Fitting a nanobody to an acidic helical surface

How does a binder grip a surface that carries much negative charge and offers little hydrocarbon? The target is a zinc finger DksA/TraR C4-type domain-containing protein from Microbacterium. Its helical site presents acidic E27, E30, D60, E67 and D70, basic R19, polar Q23, Q56 and T63, and nonpolar L26, I59, A64 and L66. Charged groups give up water reluctantly, so a binder that covers them must supply partners in return.

Target sequence: MSVDTAFSSAPTVDYTRTRQFLQKELEEREAAIRESRPTSAPNVDPVSWATSQATQRVIDQITAALERIDAGTYGRCIRCRGPIVAARLEIMPYAENCIDCQRDVDRR

Starting nanobody (VHH) sequence: QVKLQESGGGLVQPGESLTLSCAVSVRISTILSVGWYRQAPGKQREMVASIRTSGSTDYLDSVKGRFTVSRDNTKNTVKLQMNSLKPEDTAIYYCNAKKYGSGEKKDYWGQGTQVTVSS

Numbering runs sequentially along each chain, not by an antibody scheme. All structures and binding effects here are computed, and only experiments could confirm them. Each round mutates the baseline, the best design so far, and is compared with it. Mutations are always in the binder.

Q: In round 1, binder R27 in CDR1 packs and hydrogen-bonds with target Q56 and forms a salt bridge with D60, while binder R52 in CDR2 lies against target E67 and pairs with its charge. Is predicted binding worse or better with R27E and R52M?

A: Far worse, and the baseline stays. The variant has no reliable pose. Glutamate probably repels D60, and methionine has no charge to offer E67, but the two effects cannot be separated here.

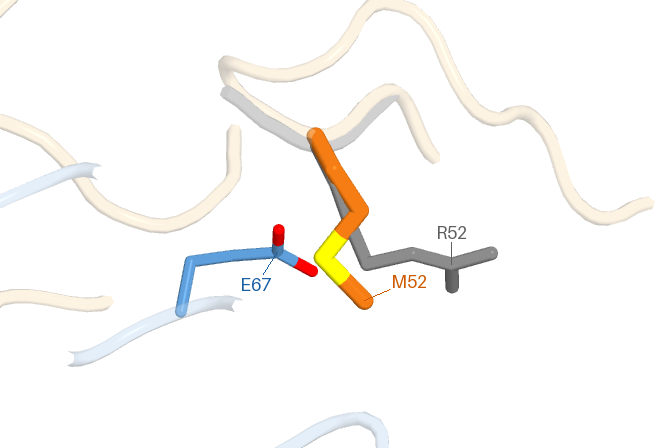
R52M is overlaid on the baseline pose beside target E67, with the old side chain gray, the new one orange and target residues blue. Only one of the repeated predictions is pictured each time, with dashes for its possible hydrogen bonds; the text goes by what most predictions agree on, which may be fewer bonds.

Q: In round 2, binder I31 in CDR1 only grazes target T63. Is the binder predicted to improve with I31L?

A: It appears not; binding worsens sharply, and the mutation is dropped. No dependable pose emerges. So faint a contact does not explain so large a loss from moving one methyl branch.

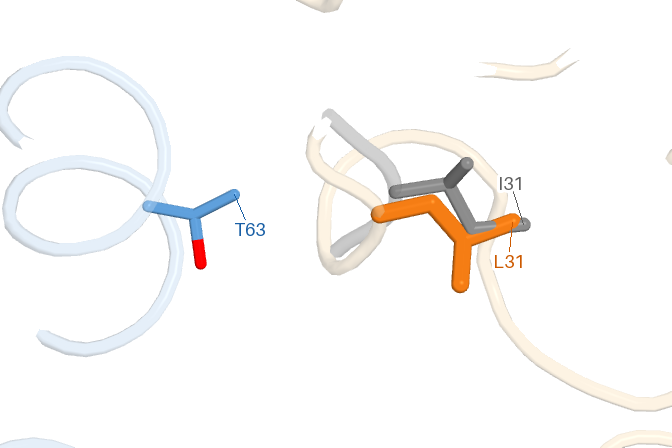
I31L is shown with target T63.

Q: Round 3 concerns binder R52, paired with target E67, and binder Y100 in CDR3, which hydrogen-bonds to target R19 and rests against Q23 and L66. Briefly: R52K with Y100S, and predicted binding?

A: The pair impairs it severely and is discarded. The model cannot place the binder with confidence. Lysine keeps the charge but lacks arginine's flat, hydrogen-bonding head, and serine keeps a hydroxyl but lacks tyrosine's ring and reach. Either loss could be responsible.

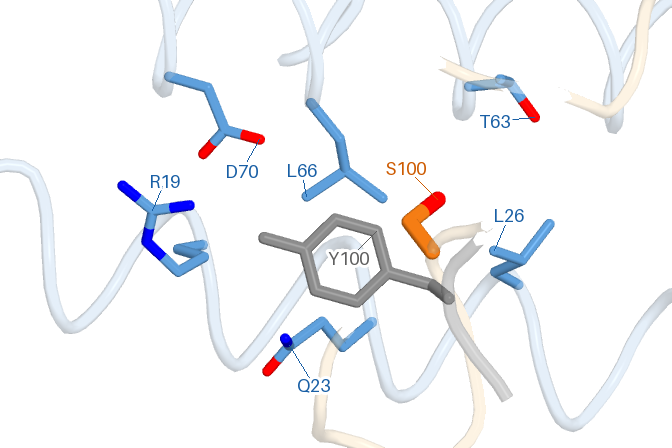
Y100S is overlaid on the baseline pose among target R19, Q23, L66 and D70.

Q: In round 4, binder R27 holds target Q56 and D60, and binder Y100 meets target R19, Q23 and L66. State whether R27N with Y100A is predicted to be favourable or unfavourable for binding.

A: Unfavourable, so the baseline stands. The binder adopts a different pose, where N27 has no lasting contact and A100 merely brushes target E30. Shortening both side chains plausibly removes the attachments that set the original orientation.

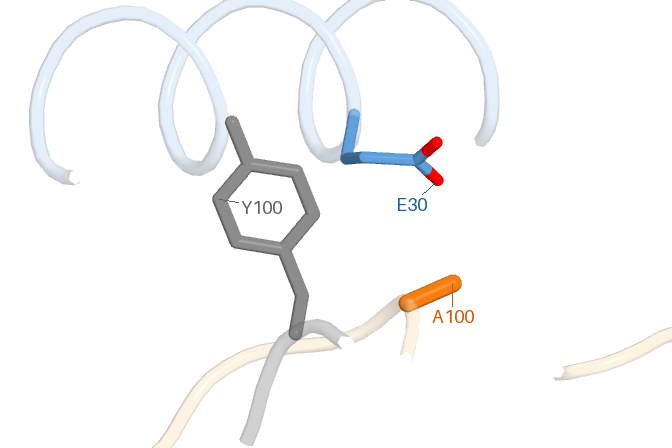
Y100A is shown near target E30, with the old binder overlaid on the new pose.

Q: In round 5, binder I28 in CDR1 has no stable contact with the target, and binder T53 in CDR2 sits against target A64 and E67. Is modelled binding worse or better with I28L and T53L?

A: Better, and both mutations enter the baseline. L53 keeps the old contacts and also reaches target T63, while L28 still has no regular partner. A nonpolar side chain may suit the methyl of A64 and the hydrocarbon stem of E67, although this round cannot assign the gain to either mutation.

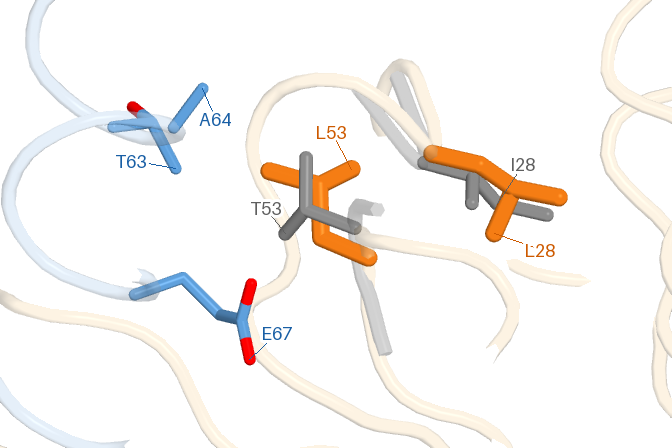
T53L and I28L are shown with target T63, A64 and E67.

Q: In round 6, binder S102 in CDR3 lightly touches target E27. Does S102N improve the binder's predicted grip?

A: It appears not; little changes, and S102 stays. N102 makes a backbone hydrogen bond with E27, and binder Y100 gains a hydrogen bond to target D70. Such bonds may simply replace ones to water, leaving little net benefit.

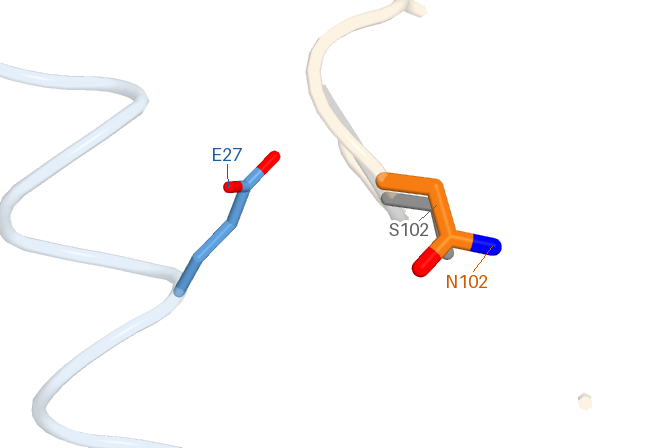
S102N is shown with target E27.

Q: In round 7, binder R27 lies along target Q56 and pairs with D60, while binder G103 in CDR3 skims target Q23 and E27. Briefly: R27Y with G103P, and expected binding?

A: They impair it greatly and are not kept. No trustworthy pose is found. Tyrosine cannot form the salt bridge, and proline restricts a backbone that glycine leaves flexible, so either could contribute.

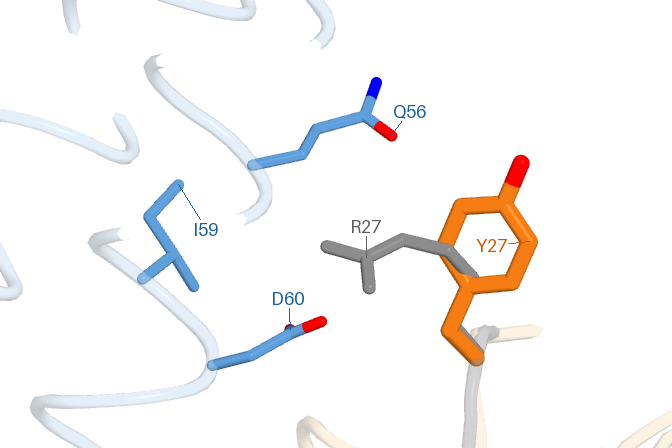
R27Y is overlaid on the baseline pose near target Q56, I59 and D60.

Q: In round 8, binder L32 in CDR1 rests on target E67. State whether L32M is favourable or unfavourable for computed binding.

A: Neither; it looks neutral, and leucine remains. M32 contacts both L66 and E67, and binder Y100 picks up the hydrogen bond to target D70. Leucine and methionine are similar in size and both nonpolar, so they probably cover this patch about equally well.

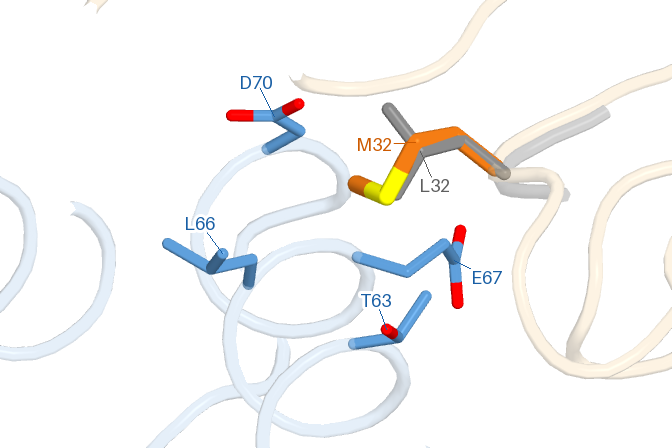
L32M is shown with target T63, L66, E67 and D70.

Q: Round 9 returns to binder R27, which packs against target Q56 and forms a salt bridge with D60. Is predicted binding worse or better with R27N alone?

A: Far worse, so arginine stays. The binder has no convincing pose. This mutation isolates position 27 and suggests that polarity is not enough: asparagine lacks both the length to lie along Q56 and the positive charge to meet D60.

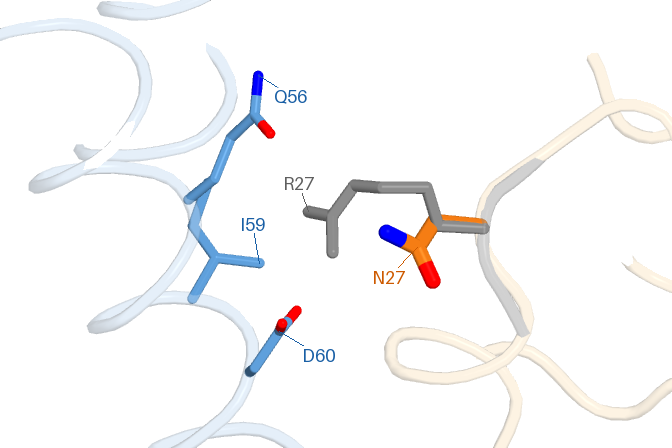
R27N is overlaid on the baseline pose near target Q56, I59 and D60.

Q: In round 10, binder L53 touches target T63, A64 and E67. Is the binder improved, in the model, by L53V?

A: It appears so, and V53 joins the baseline. Valine gives up T63 but keeps A64 and E67, and neighbouring binder S54 gains a hydrogen bond to E67. The smaller side chain may let CDR2 settle more snugly. Valine also resembles the original threonine with a methyl in place of the hydroxyl, which hints that this spot suits a compact, nonpolar shape.

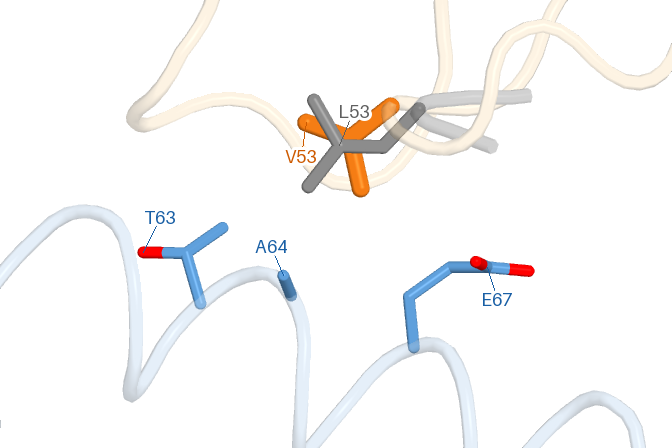
L53V is shown with target T63, A64 and E67.

Q: In round 11, binder Y100 hydrogen-bonds to target R19 and packs against Q23 and L66. Briefly: Y100F and predicted binding?

A: It impairs it badly, and tyrosine is retained. The model finds no secure placement. Only the hydroxyl is removed, so the ring alone seems insufficient, probably because the polar surroundings need a hydrogen-bonding partner. The serine and alanine variants fit a need for both ring and hydroxyl, though each carries a second mutation.

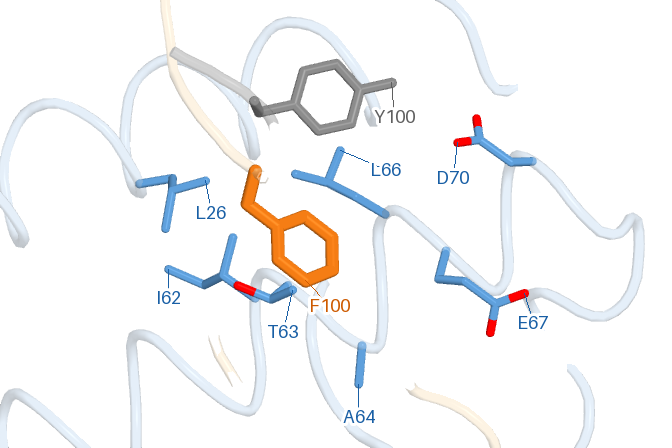
Y100F is overlaid on the baseline pose among target L26, T63, L66, E67 and D70.

Q: In round 12, binder I31 has marginal contact with target T63, and binder R52 packs and forms a salt bridge with target E67. State whether I31V with R52L is expected to be favourable or unfavourable for binding.

A: Strongly unfavourable, and both are rejected. The pose becomes uncertain. Leucine cannot balance the charge of E67, which is a likely cause, but trimming I31 may also matter.

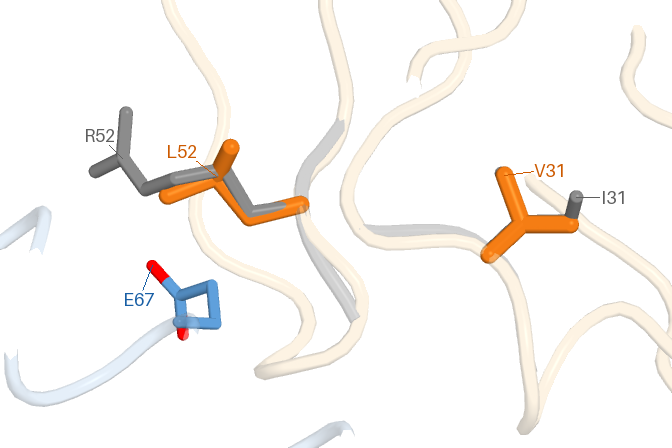
R52L and I31V are overlaid on the baseline pose with target E67.

Q: In round 13, binder T30 in CDR1 brushes target I59, D60 and T63, and binder G103 brushes target Q23 and E27. Is computed binding worse or better with T30S and G103R?

A: Far worse, and the baseline holds. No credible pose results, and the faint original contacts do not explain why. Arginine might seem suited to E27, but like proline it could disturb a loop that relies on glycine. The methyl lost from T30 cannot be ruled out.

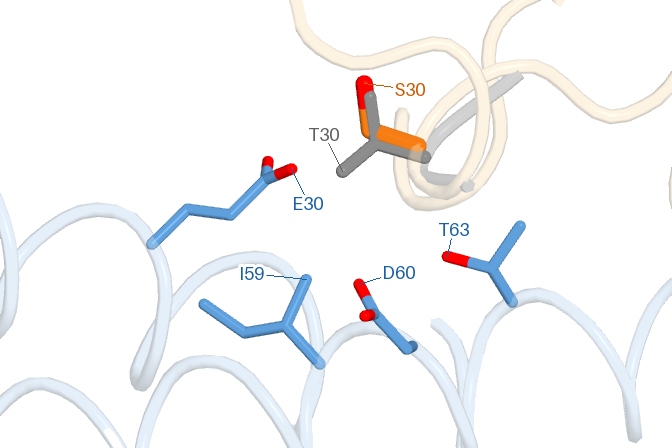
T30S is overlaid on the baseline pose near target E30, I59, D60 and T63.

Q: In round 14, binder E104 in CDR3 just reaches target Q23. Is the binder predicted to improve with E104H?

A: It appears not; the result is about the same, and E104 stays. H104 makes no persistent contact, while binder Y100 adds packing against target L26. Position 104 probably lies too far out for removing its negative charge to help.

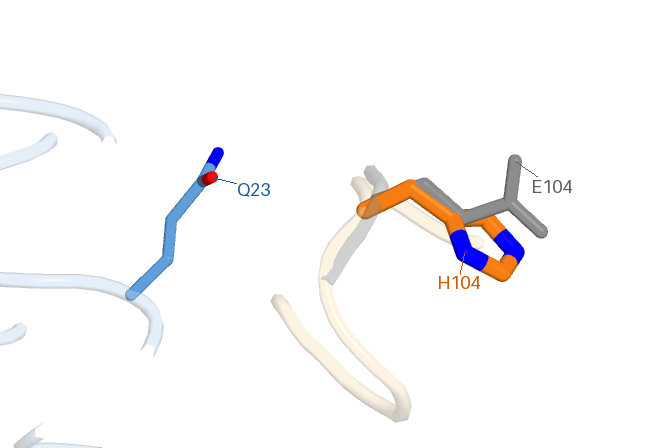
E104H is shown with target Q23.

Q: In round 15, binder I31 still grazes target T63, now in a baseline carrying L28 and V53. Briefly: I31L and modelled binding?

A: No appreciable effect, and it is not adopted. L31 touches T63 just as lightly, and binder Y100 gains the hydrogen bond to target D70. The same mutation is very damaging in round 2, a difference the contacts leave unexplained. The improved baseline may be more tolerant, or the prediction may be unstable here.

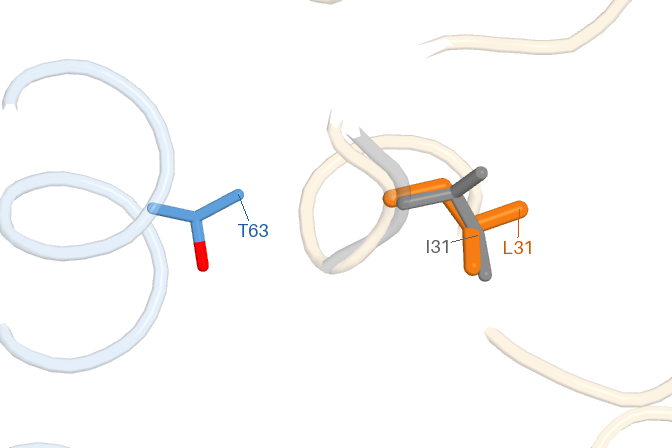
I31L is shown with target T63.

Q: In round 16, binder R27 engages target Q56 and D60, and binder L32 lies against target L66 and E67. State whether R27P with L32I is favourable or unfavourable for predicted binding.

A: Unfavourable, and neither is carried forward. P27 has no sustained contact. I32 keeps L66 and E67 and adds T63, and binder Y100 hydrogen-bonds to target D70. Losing the arginine probably outweighs these additions, in keeping with round 9, although L32I is not tested alone.

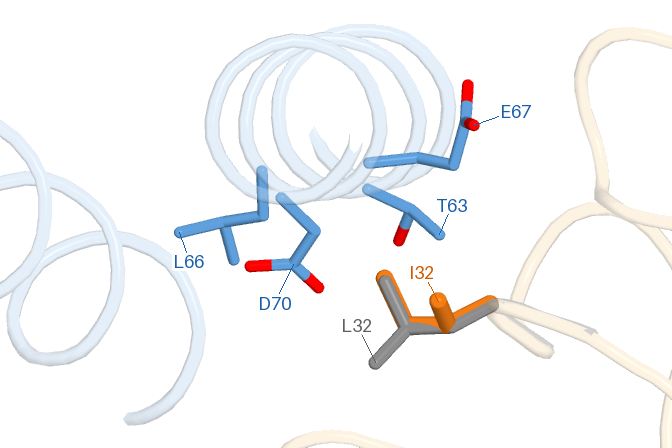
L32I is shown with target T63, L66, E67 and D70.

The best design is the one from round 10, which differs from the start by I28L and T53V. It is predicted to bind far better than the starting nanobody, with moderate confidence in the modelled interface.

Final sequence: QVKLQESGGGLVQPGESLTLSCAVSVRLSTILSVGWYRQAPGKQREMVASIRVSGSTDYLDSVKGRFTVSRDNTKNTVKLQMNSLKPEDTAIYYCNAKKYGSGEKKDYWGQGTQVTVSS

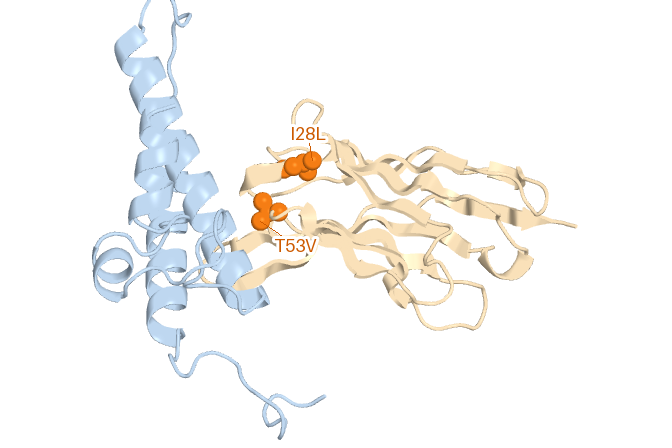
The whole final complex is shown with the target pale blue, the binder pale orange and the side chains that differ from the start as orange spheres.

On this target, the predictions favour positive side chains placed opposite the acids. Binder R27 meets target D60, R52 meets E67, K99 meets E30 and K105 meets D70. The evidence is most direct for R27. Every variant replacing R52 fares far worse, but always with a second mutation, and the two lysines are untested.

They also favour tyrosine at binder position 100, combining a ring against target Q23 and L66 with a hydrogen bond to R19. Position 53 suits a compact nonpolar residue against A64 and E67, and position 32 accepts leucine or methionine near L66. Binder S29 and S54 supply small hydrogen-bonding partners for target D60 and E67.

The predictions argue against removing either arginine or the tyrosine hydroxyl, and suggest caution with I31, T30 and G103 despite their faint contacts. Changes at 102 and 104 bring no clear benefit. Extra contacts alone are a poor guide here, since the smaller valine at 53 touches less of the target than leucine yet is predicted to bind better.